Designing a Helical Minibinder for an S100-A1-like Protein

The starting design is an 85-residue minibinder made of two helices joined by a loop. It has no reliably predicted position on its target, the S100-A1-like protein of Gouania willdenowi. All structures and binding changes described here are computed, not measured.

Target sequence: MAHLESIITDMVAMFEEHAKGDGKINKEEFISLIDKEIKNPEIKAKIKNMDLEKAMERMDKNRDGDIDFREFCKCVCFMAKRCYMAKAGKEMD

Starting design: SSELKRLFREAEKAEEEVMDRIDEVFKLIREALREAGDEEIRRKLRELKSHLSDISEYLFNAFENEIDRIMLLMMEEKARRRRAQ

The predicted pose of the binder on its target:
Amino acid sequence: MAHLESIITDMVAMFEEHAKGDGKINKEEFISLIDKEIKNPEIKAKIKNMDLEKAMERMDKNRDGDIDFREFCKCVCFMAKRCYMAKAGKEMD
Amino acid sequence: SSELKRLFREAEKAEEEVMDRIDEVFKLIREALREAGDEEIRRKLRELKSHLSDISEYLFNAFENEIDRIMLLMMEEKARRRRAQ
Repeated sequence: MAHLESIITDMVAMFEEHAKGDGKINKEEFISLIDKEIKNPEIKAKIKNMDLEKAMERMDKNRDGDIDFREFCKCVCFMAKRCYMAKAGKEMD
Repeated sequence: SSELKRLFREAEKAEEEVMDRIDEVFKLIREALREAGDEEIRRKLRELKSHLSDISEYLFNAFENEIDRIMLLMMEEKARRRRAQ
């Protein structure tokens, strides 16, 4: 399976595994999922500094505390951008 | 450059400060909704919450877009330095 396709497929599967019958993951389950899936200590530190819980609330358009697949994708993108920028900032030092 | 790093940090700080204030206003609105008995007041509070949610989403996206733009400029600078090496 091509690398990009595998990334996309795994992302969808990860969401579907944790989504409830209404197609959403609650905030606590999402934070637990991220803690379980990210093992690298450097990346975990960057995510902790991003205050992911607050970012999730701000991405939750109706502030209802659960995230659908669209919001899940936004959170993943948010984390990736911040990790990339942290790496770029380090290399510029 | 050091100016780009400063602009990045300033944008992140501005986002945090503004969005933290908005989060606090949401807390106050939720508290007021729990305590209000008058239905007209409750209706106005729900309307206010709806407007703040729209504003919150707009501002958060605007801050993130600014941070993304600074990131792109930093990436361009990094690419130029790699080509010069």

Each round mutates the working design, meaning the best so far, and is compared with it. Mutations always refer to binder residues.

Round 1. S1N/F8L/E57Q makes about no difference to predicted complex formation. The mutations alter the binder's first residue, replace an aromatic ring in helix 1 and remove a negative charge from helix 2. The binder has no settled placement before or after, so the tie says little about these positions. The starting design is kept.

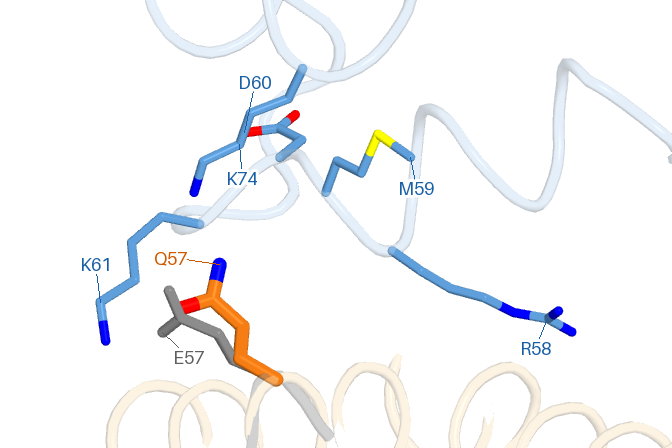
E57Q near target R58, M59, K61 and K74, with the old side chain gray, the new one orange and target residues blue. The close-ups each come from a single predicted structure, whose polar contacts are dashed; the discussion ignores those that don't recur across predictions.

Round 2. D23H/D68T roughly ties with the working design in predicted binding. Each helix gives up an aspartate, but with the placement still uncertain, neither change can be tied to a target contact. The mutations are set aside.

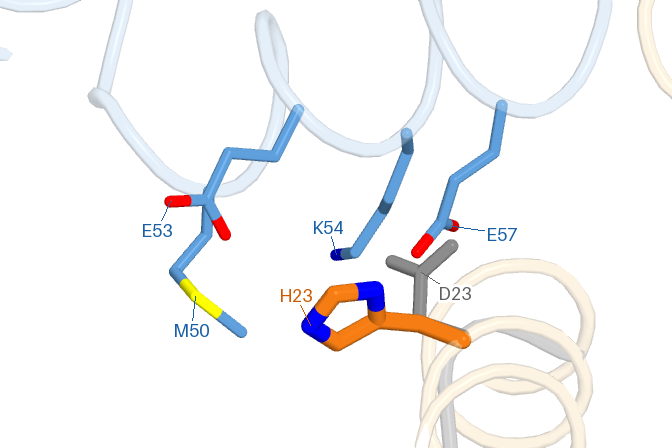
D23H near target M50, E53, K54 and E57, with the old binder superimposed on the new pose.

Round 3. When E64F is introduced, the complex is predicted to be weaker. An acidic side chain in helix 2 becomes a bulky, uncharged ring. The lost charge may matter, although neither version docks clearly enough to show why. E64 stays.

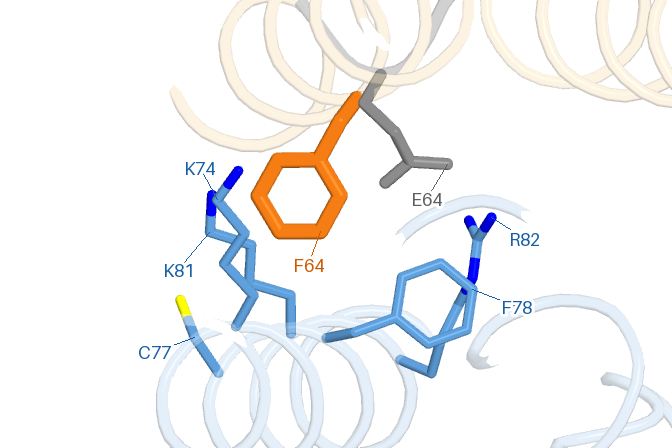
E64F beside target K74, F78, K81 and R82.

Round 4. K78R has little consequence for computed binding. Arginine preserves the positive charge at this helix 2 position and offers more hydrogen-bonding groups, but the binder still finds no definite site. The mutation is not kept.

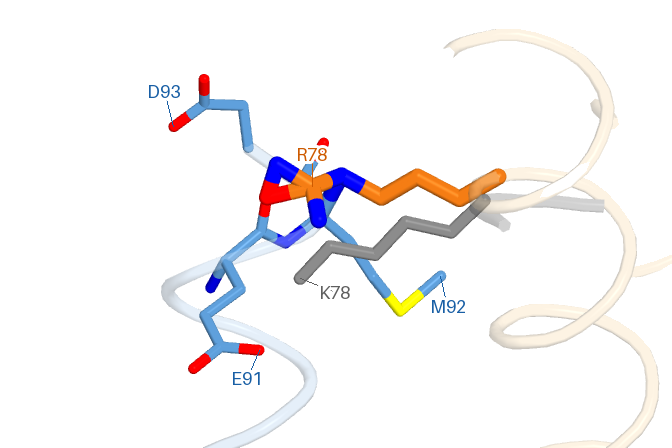
K78R near target E91, M92 and D93, with the old binder overlaid on the new pose.

Round 5. M71E and the working design come out about level in predicted binding. Turning a hydrophobic side chain in helix 2 into a charged one is chemically drastic, but there is no dependable interface against which to judge it. M71 stays.

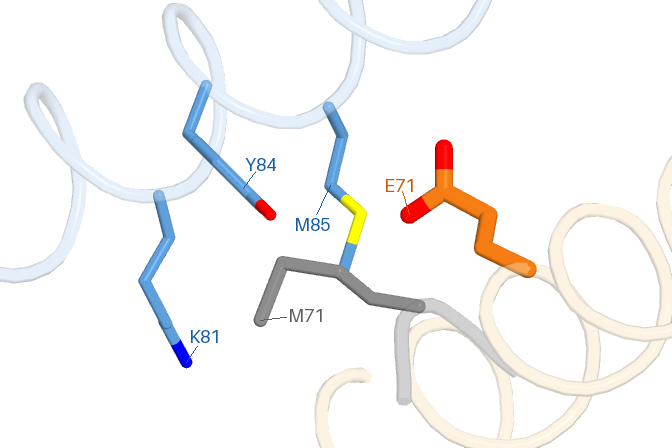
M71E beside target K81, Y84 and M85.

Round 6. With K44L/F60M/K78R, the complex is predicted to be tighter. The binder now takes up a defined position, with all three mutations in helix 2. Binder M60 rests against target R58 and M59, while binder L44 makes no lasting contact. Binder R78 lies against target Y84 and A88, hydrogen-bonds to Y84 and forms a salt bridge with E91, although it also approaches the like-charged K87. Since K78R alone made little difference in round 4, the gain appears to need at least one of the other mutations. The variant becomes the working design.

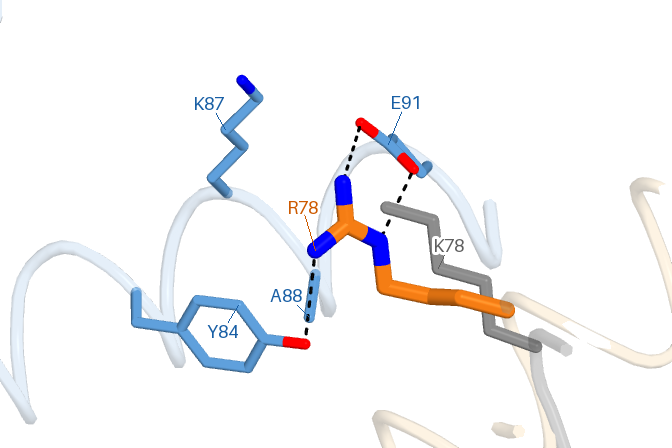
K78R among target Y84, K87, A88 and E91.

Round 7. S53E/I67D brings a large loss in predicted complex formation. In helix 2, binder S53 hydrogen-bonds to the backbone of target K61, and binder I67 just brushes target R82 and M85. After mutation, the placement becomes uncertain. Glutamate cannot reproduce serine's short hydroxyl group, and aspartate puts a charge in a hydrophobic position, so either could be responsible. Both are discarded.

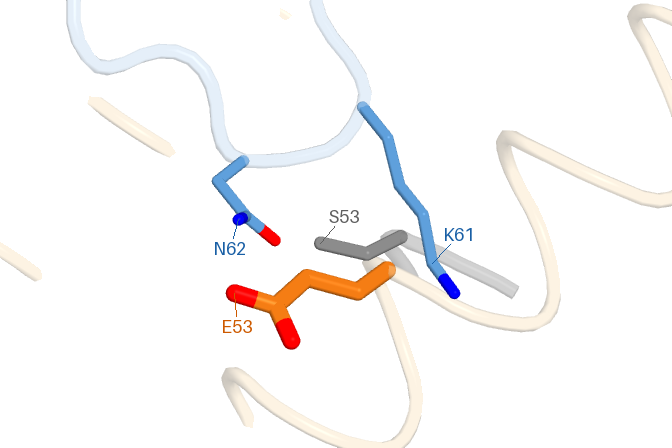
S53E next to target K61 and N62.

Round 8. L4A against the working design gives the predicted advantage to the working design. Binder L4, early in helix 1, reaches target M92, whereas alanine makes no steady contact. Binder M71 also loses touch with target K81, and binder R78 is no longer close to target K87. The lost hydrophobic contacts probably outweigh any relief from charge repulsion. L4 is retained.

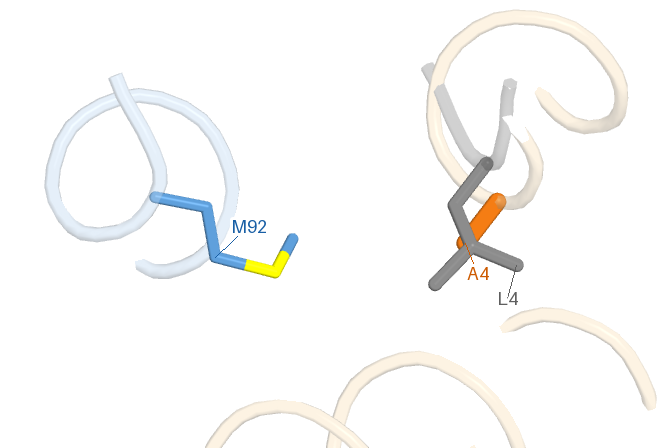
L4A near target M92.

Round 9. When E64D is introduced, the modelled complex is far weaker. Binder E64 lies against target F78 and forms salt bridges with K81 and R82, while the aspartate variant has no reliable placement. Aspartate has the same charge but is one methylene shorter. Taken with E64F, this suggests that the position needs both negative charge and reach. E64 stays.

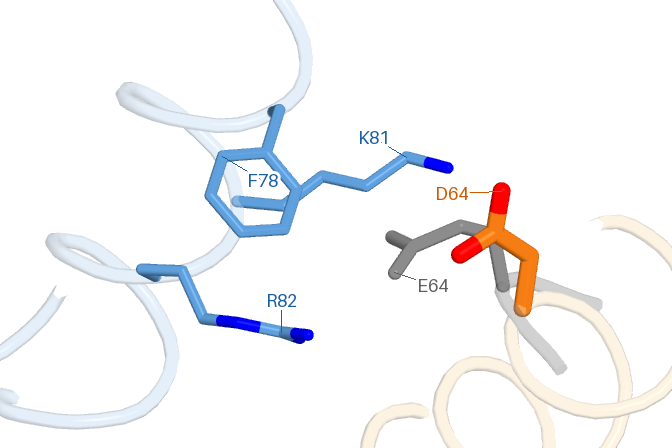
E64D facing target F78, K81 and R82.

Round 10. I22K/M60I causes a large drop in predicted binding. Binder I22, in helix 1, grazes target R63, and binder M60 fits against target R58 and M59. The variant no longer docks clearly. Lysine may be repelled by the arginine, and branched isoleucine may fit less well than flexible methionine, but the effects cannot be separated. Neither mutation is kept.

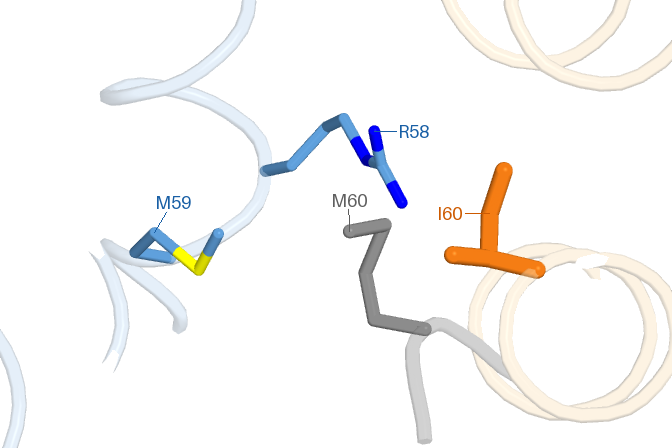
M60I beside target R58 and M59.

Round 11. E57D is about even with the working design in computed binding. Binder E57, in helix 2, forms salt bridges with target K61 and K74. Aspartate keeps the bridge to K74 and still touches K61, though without pairing with its charge. Binder M60 meanwhile gains contact with target F78, which may compensate. The shortening that is costly at position 64 is tolerated here, but with no gain, E57 stays.

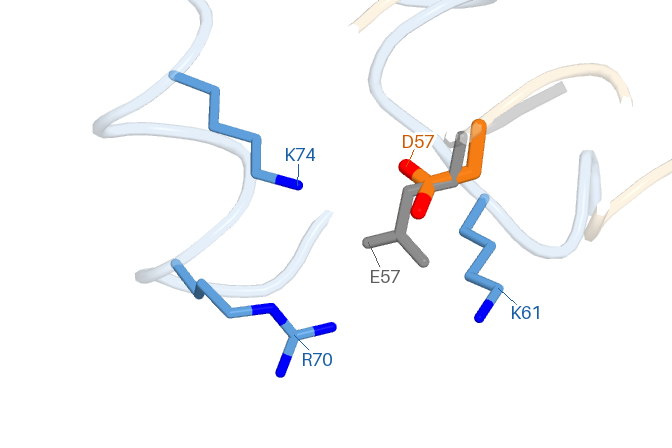
E57D among target K61, R70 and K74.

Round 12. With F26E/I70Q/M71W, the complex is predicted to be much weaker. Binder F26, in helix 1, lies against target R63. In helix 2, binder I70 touches target M85, and binder M71 meets target K81, Y84 and M85. The variant loses its defined placement. Two hydrophobic residues become polar and a third becomes much bulkier, and any of these changes could spoil the fit. All are dropped.

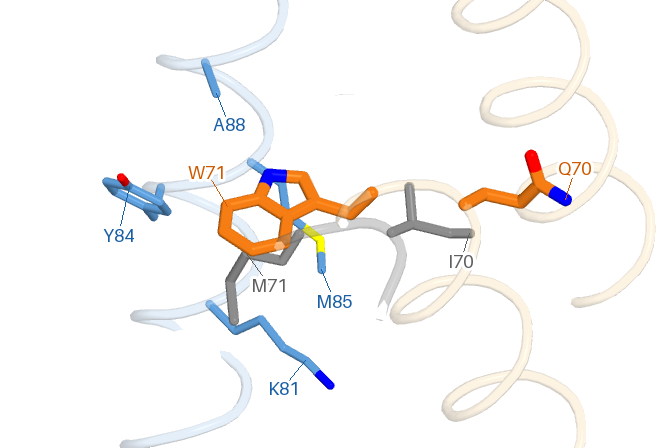
M71W and I70Q near target K81, Y84, M85 and A88.

Round 13. D68R results in a large predicted loss of binding. Binder D68, in helix 2, forms a salt bridge with target K81, and the arginine variant has no settled position. Reversing the charge probably turns attraction into repulsion. The tie that included D68T in round 2 is no guide, because that binder had no defined interface to lose. D68 stays.

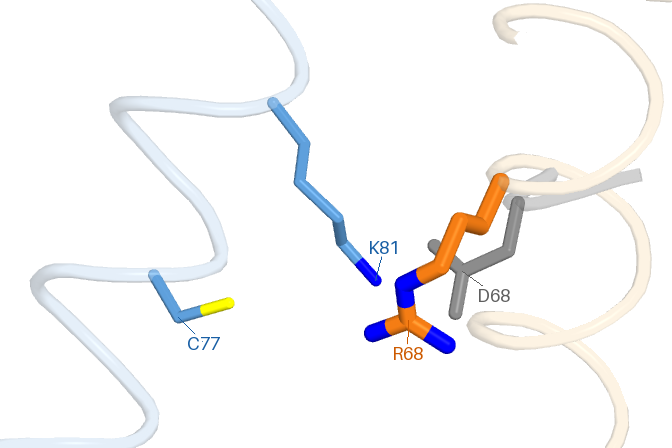
D68R near target C77 and K81, with the variant superimposed on the earlier design's pose.

Round 14. Between D38S and the working design, predicted binding favors the variant. Position 38 lies in the binder's connecting loop, where neither side chain makes steady contact with the target. Binder R78 no longer sits near target K87, but that also happened with the unfavorable L4A, so the contacts do not clearly explain the gain. D38S is carried forward.

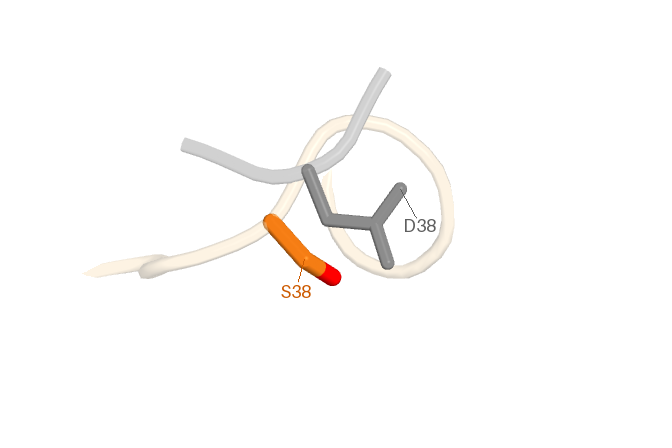
D38S, with no target residue close enough to be drawn.

Round 15. When F26I is introduced, the predicted complex is far weaker. Binder F26 rests against target R63, whereas the isoleucine variant cannot be placed reliably. Hydrophobicity alone therefore seems insufficient. A flat aromatic ring can interact favorably with arginine's charged group, which neither isoleucine nor the glutamate of round 12 can do in the same way. F26 is retained.

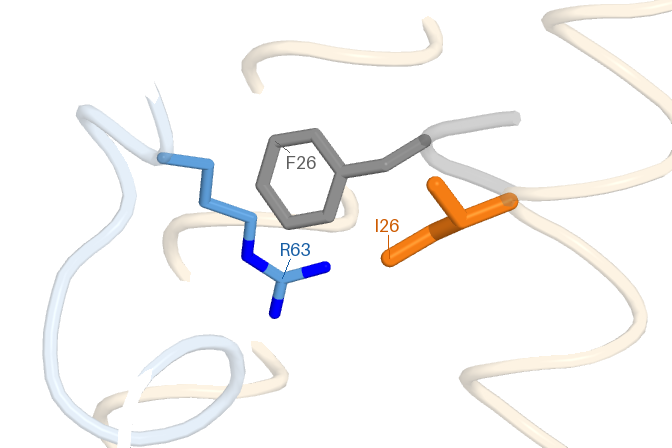
F26I beside target R63.

Round 16. F8D/K49R produces a large loss in computed binding. Binder F8, in helix 1, contacts target M85, while binder K49, in helix 2, only skims target N62. The variant's placement is uncertain. Putting a charge against methionine seems a likelier cause than the conservative change to arginine, but neither is tested alone. Both are discarded.

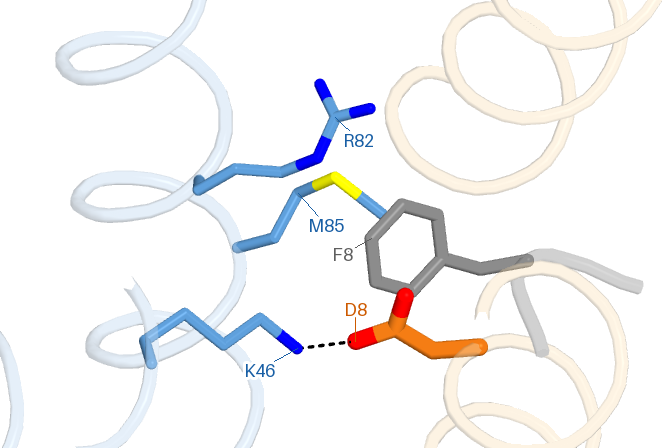
F8D near target K46, R82 and M85.

Round 17. E16D/M71I has the advantage over the working design in predicted binding. In helix 1, binder D16 preserves the salt bridges to target K54 and R58. Binder I71, like methionine before it, meets target K81, Y84 and M85. Elsewhere, binder F8 gains contact with target R82, and binder R78 with target M92. The shorter side chains may let the helices settle more snugly, though neither mutation can be credited alone. Both are kept.

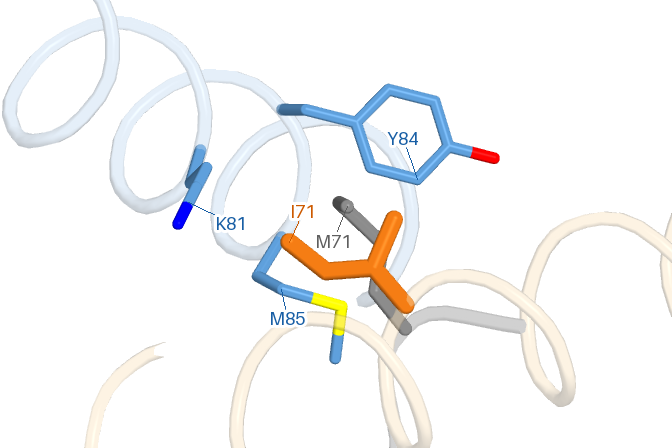
M71I against target K81, Y84 and M85.

The best design overall is that of round 17, which carries E16D/D38S/K44L/F60M/M71I/K78R. It is predicted to bind far better than the starting design, and its interface is modelled with confidence.

Final design: SSELKRLFREAEKAEDEVMDRIDEVFKLIREALREAGSEEIRRLLRELKSHLSDISEYLMNAFENEIDRIILLMMEERARRRRAQ

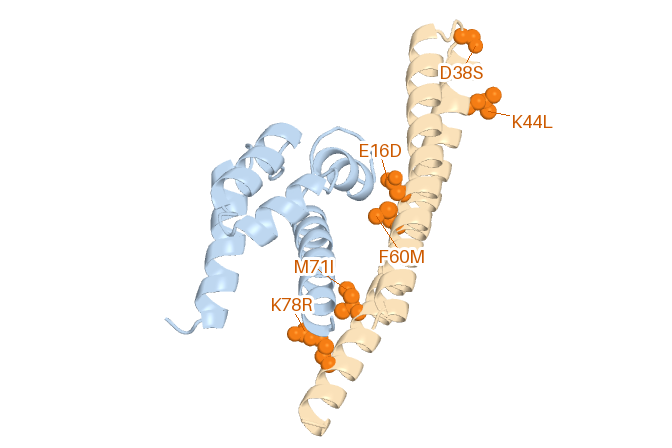
The final complex, with the target pale blue, the binder pale orange and side chains that differ from the start shown as orange spheres.

Against this target, the predictions favor acidic side chains facing a strongly basic surface. Binder D16, D20 and D23 pair with target R58 and with K54 or R63. Binder E12 and E15 pair with target R82, and binder D54 and E57 with target K61. The clearest evidence is for a full-length glutamate at binder position 64, reaching target K81 and R82, and an acid at 68, facing K81. Aspartate is acceptable at binder positions 16 and 57. At the target's acidic end the charges reverse, with binder R78 meeting target E91 and binder K5 meeting target D93.

The predictions also favor well-fitted nonpolar side chains: an aromatic ring at binder position 26 for target R63, leucine over alanine at 4, and isoleucine or methionine at 71 for target Y84 and M85. Binder F8 against target M85, binder M60 against target R58 and M59, and the hydrogen bond from binder S53 to the backbone of target K61 look worth preserving, though they were changed only in combinations.

The changes to avoid are shortening or neutralizing binder E64, placing a positive charge opposite target K81, removing the ring at binder position 26 and, less certainly, putting polar groups or excess bulk against target M85.